Interviewer: What is the target, and where does the binder sit?

Designer: It is a tetratricopeptide repeat protein from Methanosarcinaceae. A nanobody is modelled against a mostly helical site that mixes exposed hydrophobic side chains with acidic ones.

Interviewer: The target sequence is: MGFLDSLFKKKVEGKTAEEWYALGVRENDPEKKIEYFDKVLKLKPDFAGVWNLRGLEFVVLKRYEEAIASFDKALEIRPVYPEAKYNKEDAETELRKIKASEAKAGEKGEEGTVERKET

The starting nanobody is: QLQLVESGGGLVQAGGSLRLSCTASGRGYYMGWFRQGPGKEREFVALIRWSSGKAYYADSVKGRFTISRDNAKNTLYLQMNSLKSEDTAVYYCAASNPYLTGGDNNYYWGKGTRVTVSS

Co-folded model of the target and the binder:
């Protein structure tokens, strides 16, 4: 990158996309990681790899709908992207488990736990 | 900085089996196999998430190929059964760590090992 290119690079809150990315990589808190990656995406919204990273952090937080949305953005930008495809499929599986568990909890008066204990 | 060395390629008759190995100097979050047949683009074959060992396959190899790993040896395997002439390709071991690749989703690649399936 040339000197003049450095001077005219787009920034948000005083940092370039590369600087925000470096902060996201070093951060350990998933919520803070997502904040930093969102700054990257504000500057480079077509950065499929960062959409995938954002989705992975939502998986850590068990926020699967938001993870899936992030993986979908990655796949929209880069349709042949095995990691994002399979990350999305895994997140969809976890979301279906949660919805199934919630449906059974809503039926507790009818179902009871006895049938599940037999299996 | 990841170094990947494939081995196990060779000439095999259709219907036969072959096992590819890939020794890595470190680990990716995902490791996998890609292949490039004559006059074709490099295509996805199989992927493994290193932490869980969960495997994913291209439809063309599902049920015939098995990817696996040996954590102690930092070694990735591809067991190829029921080989077809269409499986003739250079097979590349690949590794990715989304936190180390700058989010652009470039793989670390081996130099490849040639598999030729004769009819």
């Amino acid at each position: 990158m040339g000197f003049l290119d450095s001077l005219f690079k787009k920034k948000v809150e005083g940092k370039t996309a590369e600087e925000w990315y470096a902060l996201g990589v070093r951060e350990n808190d998933p919520e803070k990681k997502i904040e930093y990656f969102d700054k990257v995406l504000k500057l480079k919204p077509d950065f499929a790899g960062v959409w995938n990273l954002r989705g992975l952090e939502f998986v850590v937080l068990k926020r699967y709908e938001e993870a899936i949305a992030s993986f979908d953005k990655a796949l929209e930008i880069r349709p042949v992207y095995p990691e994002a495809k399979y990350n999305k499929e895994d997140a969809e599986t976890e979301l279906r488990k949660i919805k199934a568990s919630e449906a059974k909890a809503g039926e507790k008066g009818e179902e009871g736990t006895v049938e599940r204990k037999e299996t | 900085q990841l170094q990947l060395v494939e081995s196990g390629g060779g000439l095999v008759q259709a219907g036969g089996s072959l096992r590819l190995s890939c020794t890595a100097s470190g680990r990716g979050y995902y490791m996998g196999w890609f292949r490039q047949g004559p006059g074709k683009e490099r295509e996805f074959v199989a992927l493994i998430r290193w932490s869980s060992g969960k495997a994913y396959y291209a439809d063309s190899v599902k049920g015939r190929f098995t990817i696996s790993r040996d954590n102690a040896k930092n070694t990735l395997y591809l067991q190829m059964n029921s080989l077809k002439s269409e499986d003739t390709a250079v097979y590349y071991c690949a590794a990715s760590n989304p936190y180390l690749t700058g989010g652009d989703n470039n793989y670390y690649w081996g130099k490849g090992t040639r598999v030729t399936v004769s009819s």

How should we read the results?

Designer: Structures and outcomes alike are computed, not measured. Numbering is sequential, not an antibody scheme. Each mutant alters the template, meaning the best nanobody so far, and is compared with it.

Interviewer: Does P98→F make this a better binder?

Designer: No, it is predicted to be worse. The proline rests against target L53, and its backbone hydrogen-bonds to target Y21. With phenylalanine, no reliable placement emerges. The loop may need proline's compact, rigid ring.

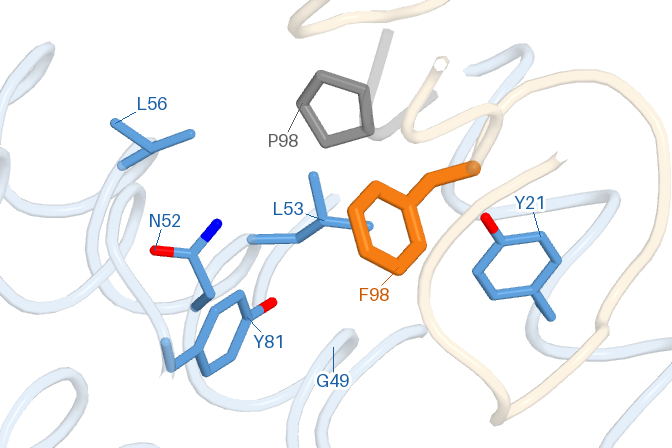
P98→F near target Y21, L53 and L56, with the old side chain gray, the new one orange and target residues blue. Dashes in these pictures mark polar contacts in a single prediction; a bond that most other predictions lack is treated as absent in the text.

Interviewer: Is the mutant with Y99→S, D104→K and N105→T predicted to bind better?

Designer: No, far worse. In the template, Y99 touches target L53 and hydrogen-bonds to target E57, while the D104 backbone and N105 bond to target R78 and Y81, respectively. The mutant's position is uncertain, and no single substitution can be blamed.

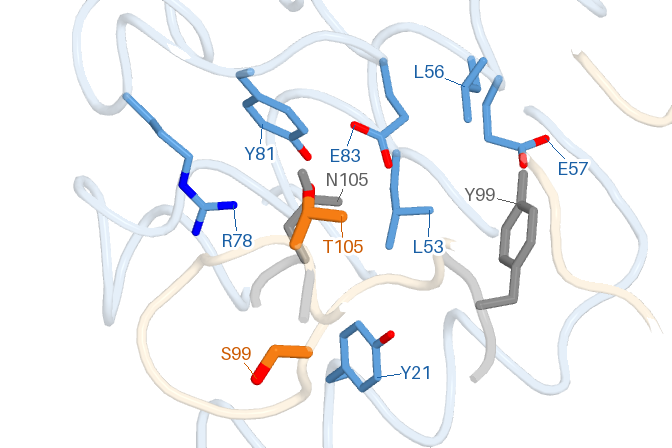
Y99→S and N105→T, overlaid on the template's pose near target L53, E57 and Y81.

Interviewer: What does Y30→W do to affinity?

Designer: It raises predicted affinity, giving a new template. Tryptophan keeps tyrosine's contact with target E83 but gives up its hydrogen bond to target N87. A backbone bond to target Y21 also passes from binder P98 to Y99. Ring packing may matter more here than the hydroxyl.

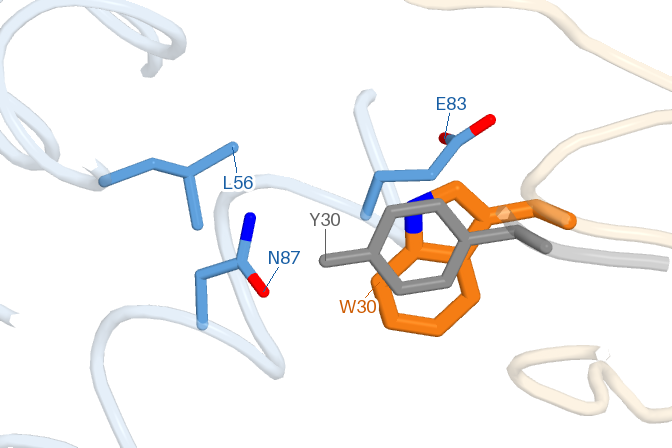
Y30→W beside target L56, E83 and N87.

Interviewer: After L100→W, how well does it bind?

Designer: Far less well, by prediction. Leucine's backbone bonds to target Y21, whereas tryptophan reaches target E18, K44 and F47. Meanwhile, binder S96, P98 and Y99 lose contacts with target E83, L53 and Y21, respectively. Accommodating the bulky ring seems to pull the loop off its anchors.

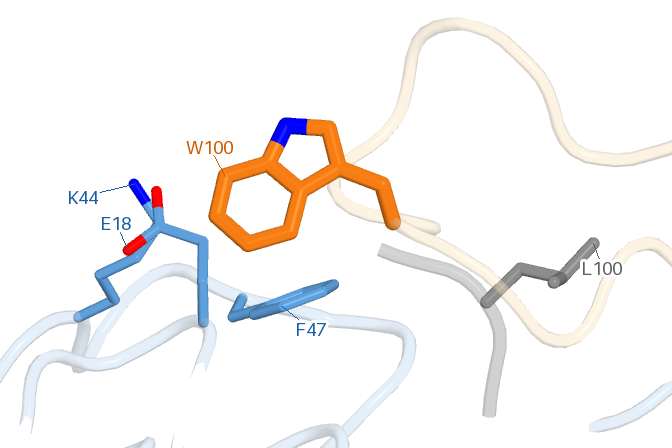
L100→W near target E18, K44 and F47, with the old binder overlaid on the new pose.

Interviewer: Your verdict on L47→Y, L100→I and Y107→R together: tighter, looser or the same?

Designer: Tighter in the model, and all three carry forward. Y47 keeps leucine's contacts with target P82 and E83 and adds a hydrogen bond to the latter. R107 forms a salt bridge to that same glutamate, replacing tyrosine's hydrogen bond and packing, and binder S96 now nestles against it too. I100 only grazes target Y21, without leucine's backbone bond. Surrounding the carboxylate plausibly helps, but the credit belongs to the set.

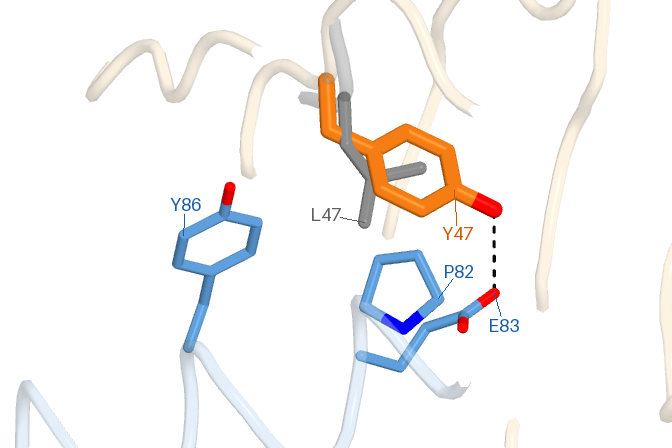
L47→Y beside target P82, E83 and Y86.

Interviewer: Is Y47→F an upgrade over that template?

Designer: No, a predicted downgrade. The ring still lies against target P82 and E83, but the hydrogen bond to E83 disappears. New bonds from binder P98 to target Y21, and from binder D104 to target G49 and R78, do not compensate. Since only the hydroxyl is removed, its bond appears valuable.

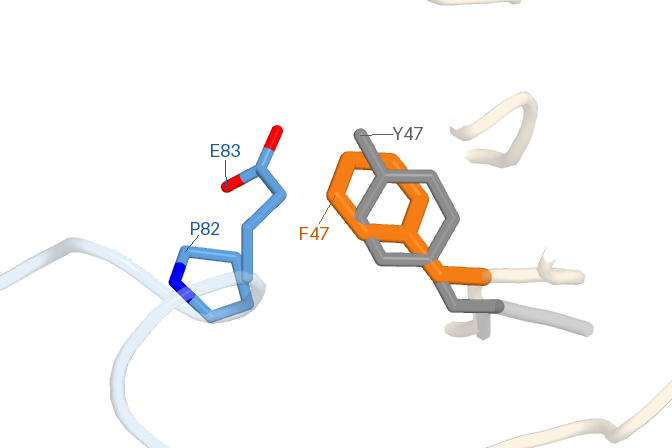
Y47→F beside target P82 and E83.

Interviewer: Do R49→N, P98→T and N105→F make a better binder?

Designer: No, a far worse one is predicted, with no dependable pose. In the template, R49 hydrogen-bonds to target N87 and pairs with target D90, P98 covers target L53 and L56, and N105 touches target R78. Asparagine lacks arginine's reach and charge, which may be part of the cost.

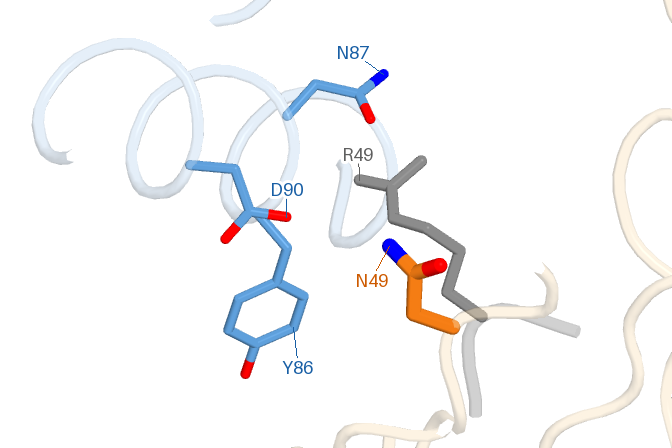
R49→N, overlaid on the template's pose near target Y86, N87 and D90.

Interviewer: Is the mutant with W30→Y, Y47→L and S96→I predicted to be better?

Designer: No, far worse. Position 30 trades contact with target Y86 for a bond to target N87. All three residues still touch target E83, but positions 47 and 96 stop hydrogen-bonding to it. Enclosing a charge while removing its polar partners is probably costly.

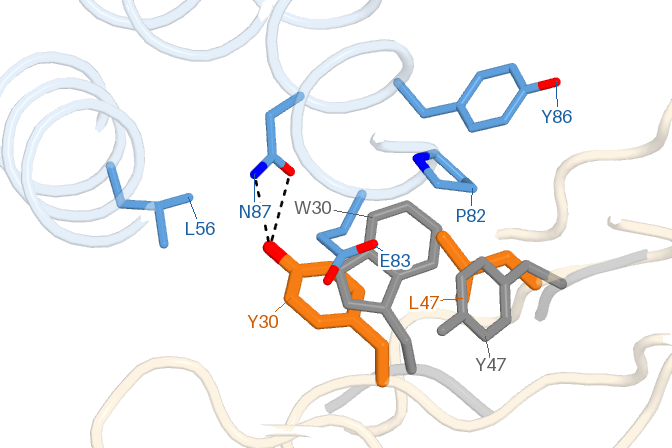
W30→Y and Y47→L near target P82, E83, Y86 and N87.

Interviewer: What does P98→I do to affinity?

Designer: It sharply lowers predicted affinity. Proline fits against target L53 and L56, whereas isoleucine hardly reaches L53, and the binder shifts. Hydrophobicity alone seems insufficient, suggesting that proline's shape or backbone constraint matters.

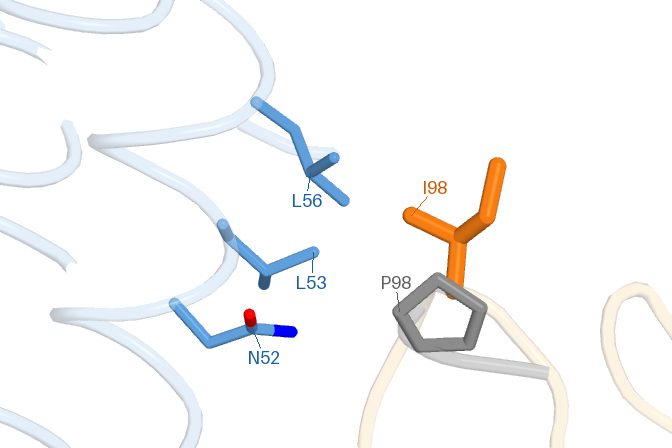
P98→I beside target N52, L53 and L56.

Interviewer: After W30→Y, P98→G and Y99→T, how well does it bind?

Designer: Much less well is the expectation. The template sets W30 against target E83 and Y86, P98 against target L53 and L56, and Y99 against target V25 and L53. The mutant cannot be placed reliably. Smaller side chains and a floppier loop could both contribute.

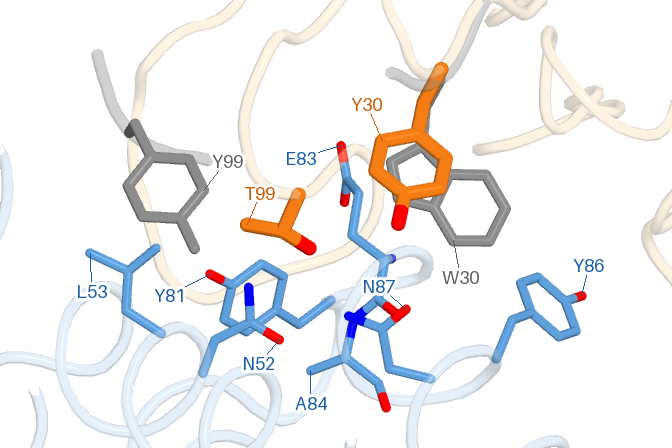
Y99→T and W30→Y, overlaid on the template's pose near target L53, E83 and Y86.

Interviewer: And Y99→H: tighter, looser or the same?

Designer: Looser, as modelled. Tyrosine lies against target V25 and L53 and bonds to target E57 and, through its backbone, target Y21. Histidine merely brushes Y21, and the pose moves. Its smaller, more polar ring probably covers this hydrophobic patch poorly.

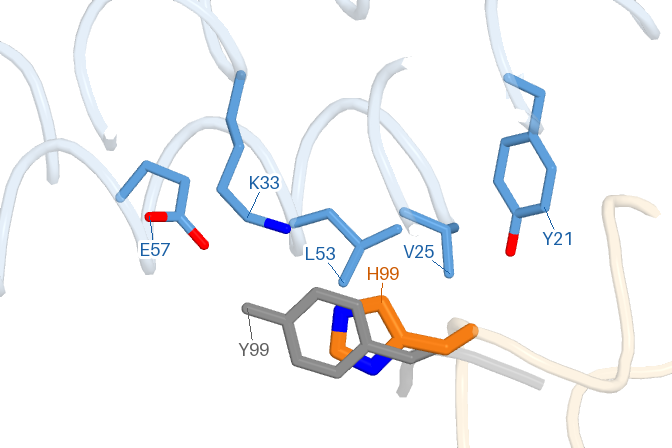
Y99→H near target Y21, V25, L53 and E57.

Interviewer: Is W30→N an upgrade?

Designer: No, a large predicted downgrade. Tryptophan leans on target E83 and Y86, while the asparagine mutant finds no convincing pose. A short amide presumably cannot replace the aromatic surface.

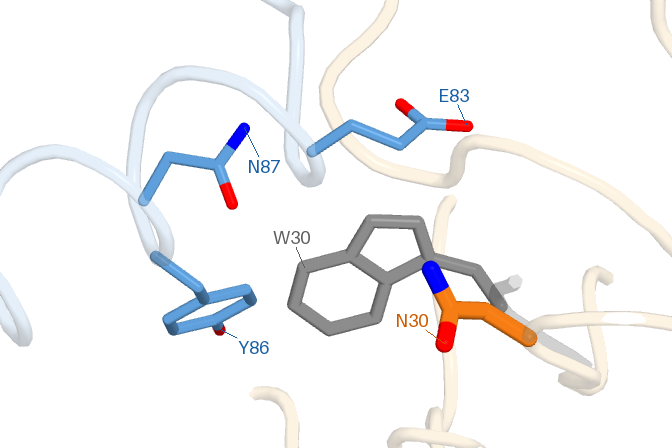
W30→N, overlaid on the template's pose near target E83, Y86 and N87.

Interviewer: Does N105→E make a better binder?

Designer: No, predicted binding is about the same, so the template stays. Asparagine touches target R78, whereas glutamate makes no lasting contact, despite its complementary charge. That original contact looks dispensable.

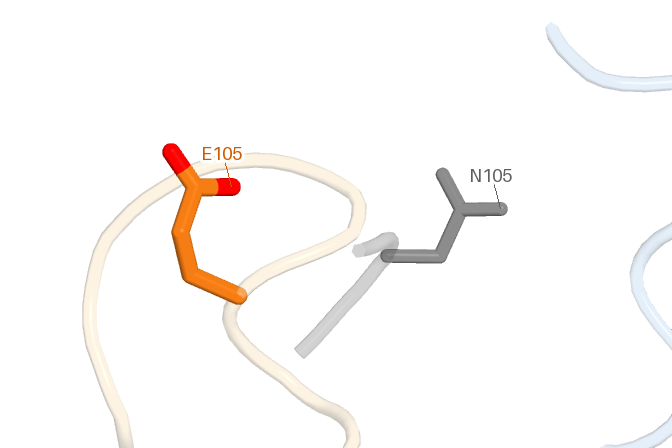
N105→E, with the old binder overlaid on the new pose and no target residue close enough to draw.

Interviewer: Is the W30→F mutant predicted to be better?

Designer: Yes, and it becomes the template. Phenylalanine keeps the contacts with target E83 and Y86 and adds packing against target N87. The smaller, nonpolar ring seems to fit this helical surface more snugly.

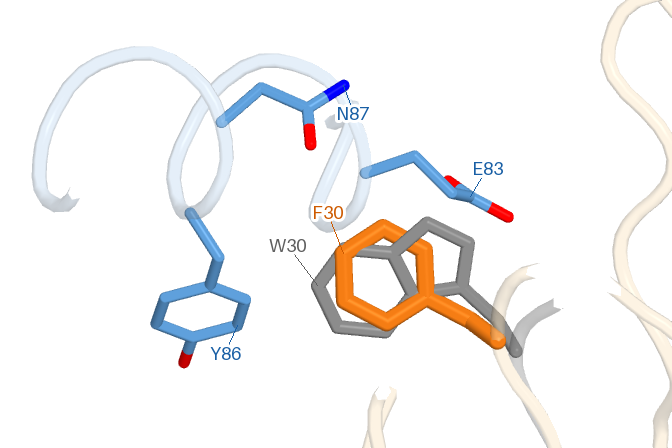
W30→F beside target E83, Y86 and N87.

Interviewer: What does K54→R do to affinity?

Designer: Predicted affinity holds steady, so lysine stays. Both residues form a salt bridge with target D90, suggesting that either positive group serves.

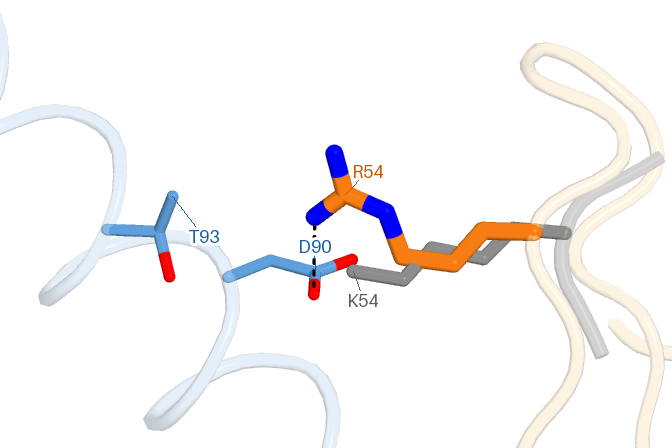
K54→R beside target D90 and T93.

Interviewer: After F30→N, R49→K and S96→D, how well does it bind?

Designer: Far less well, by prediction, and without a trustworthy pose. The mutant removes the ring facing target E83, Y86 and N87, and shortens the side chain bridging target N87 and D90. It also replaces serine, a hydrogen-bond partner of target E83, with a potentially repelling negative charge. These effects cannot be separated.

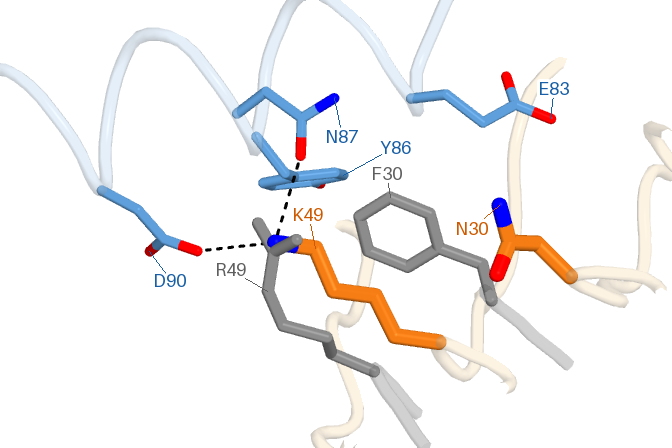
R49→K and F30→N near target E83, Y86, N87 and D90.

Interviewer: Which design is best overall?

Designer: The one carrying Y30→F, L47→Y, L100→I and Y107→R. It is predicted to bind far better than the start, with a confidently modelled interface.

Its sequence is: QLQLVESGGGLVQAGGSLRLSCTASGRGYFMGWFRQGPGKEREFVAYIRWSSGKAYYADSVKGRFTISRDNAKNTLYLQMNSLKSEDTAVYYCAASNPYITGGDNNRYWGKGTRVTVSS

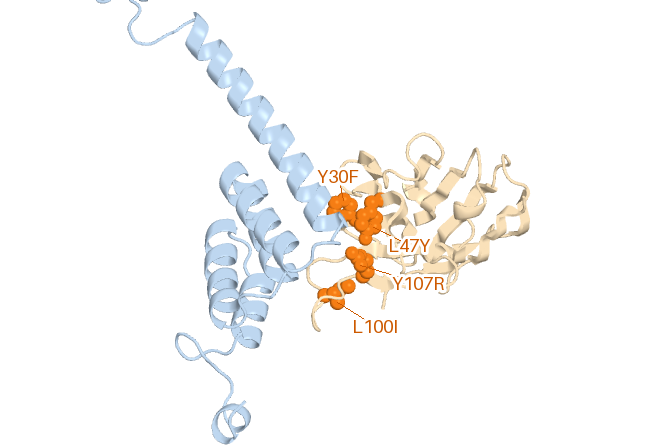
The final complex, with the target pale blue, the binder pale orange and side chains that differ from the start as orange spheres.

Interviewer: So what does this target want from a binder?

Designer: The predictions favor surrounding target E83 with polar partners: hydroxyls from binder Y47 and S96, and a positive charge from R107, though only the Y47 hydroxyl is tested alone. Binder position 30 favors an aromatic ring, with phenylalanine ahead of tryptophan and tryptophan ahead of tyrosine.

Target D90 pairs with binder R49 and either lysine or arginine at 54, while binder F44 and Y56, never varied, cover target Y86. The target's hydrophobic patch of V25, L53 and L56 favors binder proline at 98 and tyrosine at 99.

The predictions argue against replacing that pair, putting bulky tryptophan at 100 or small, polar asparagine at 30, and stripping hydrogen bonds from target E83.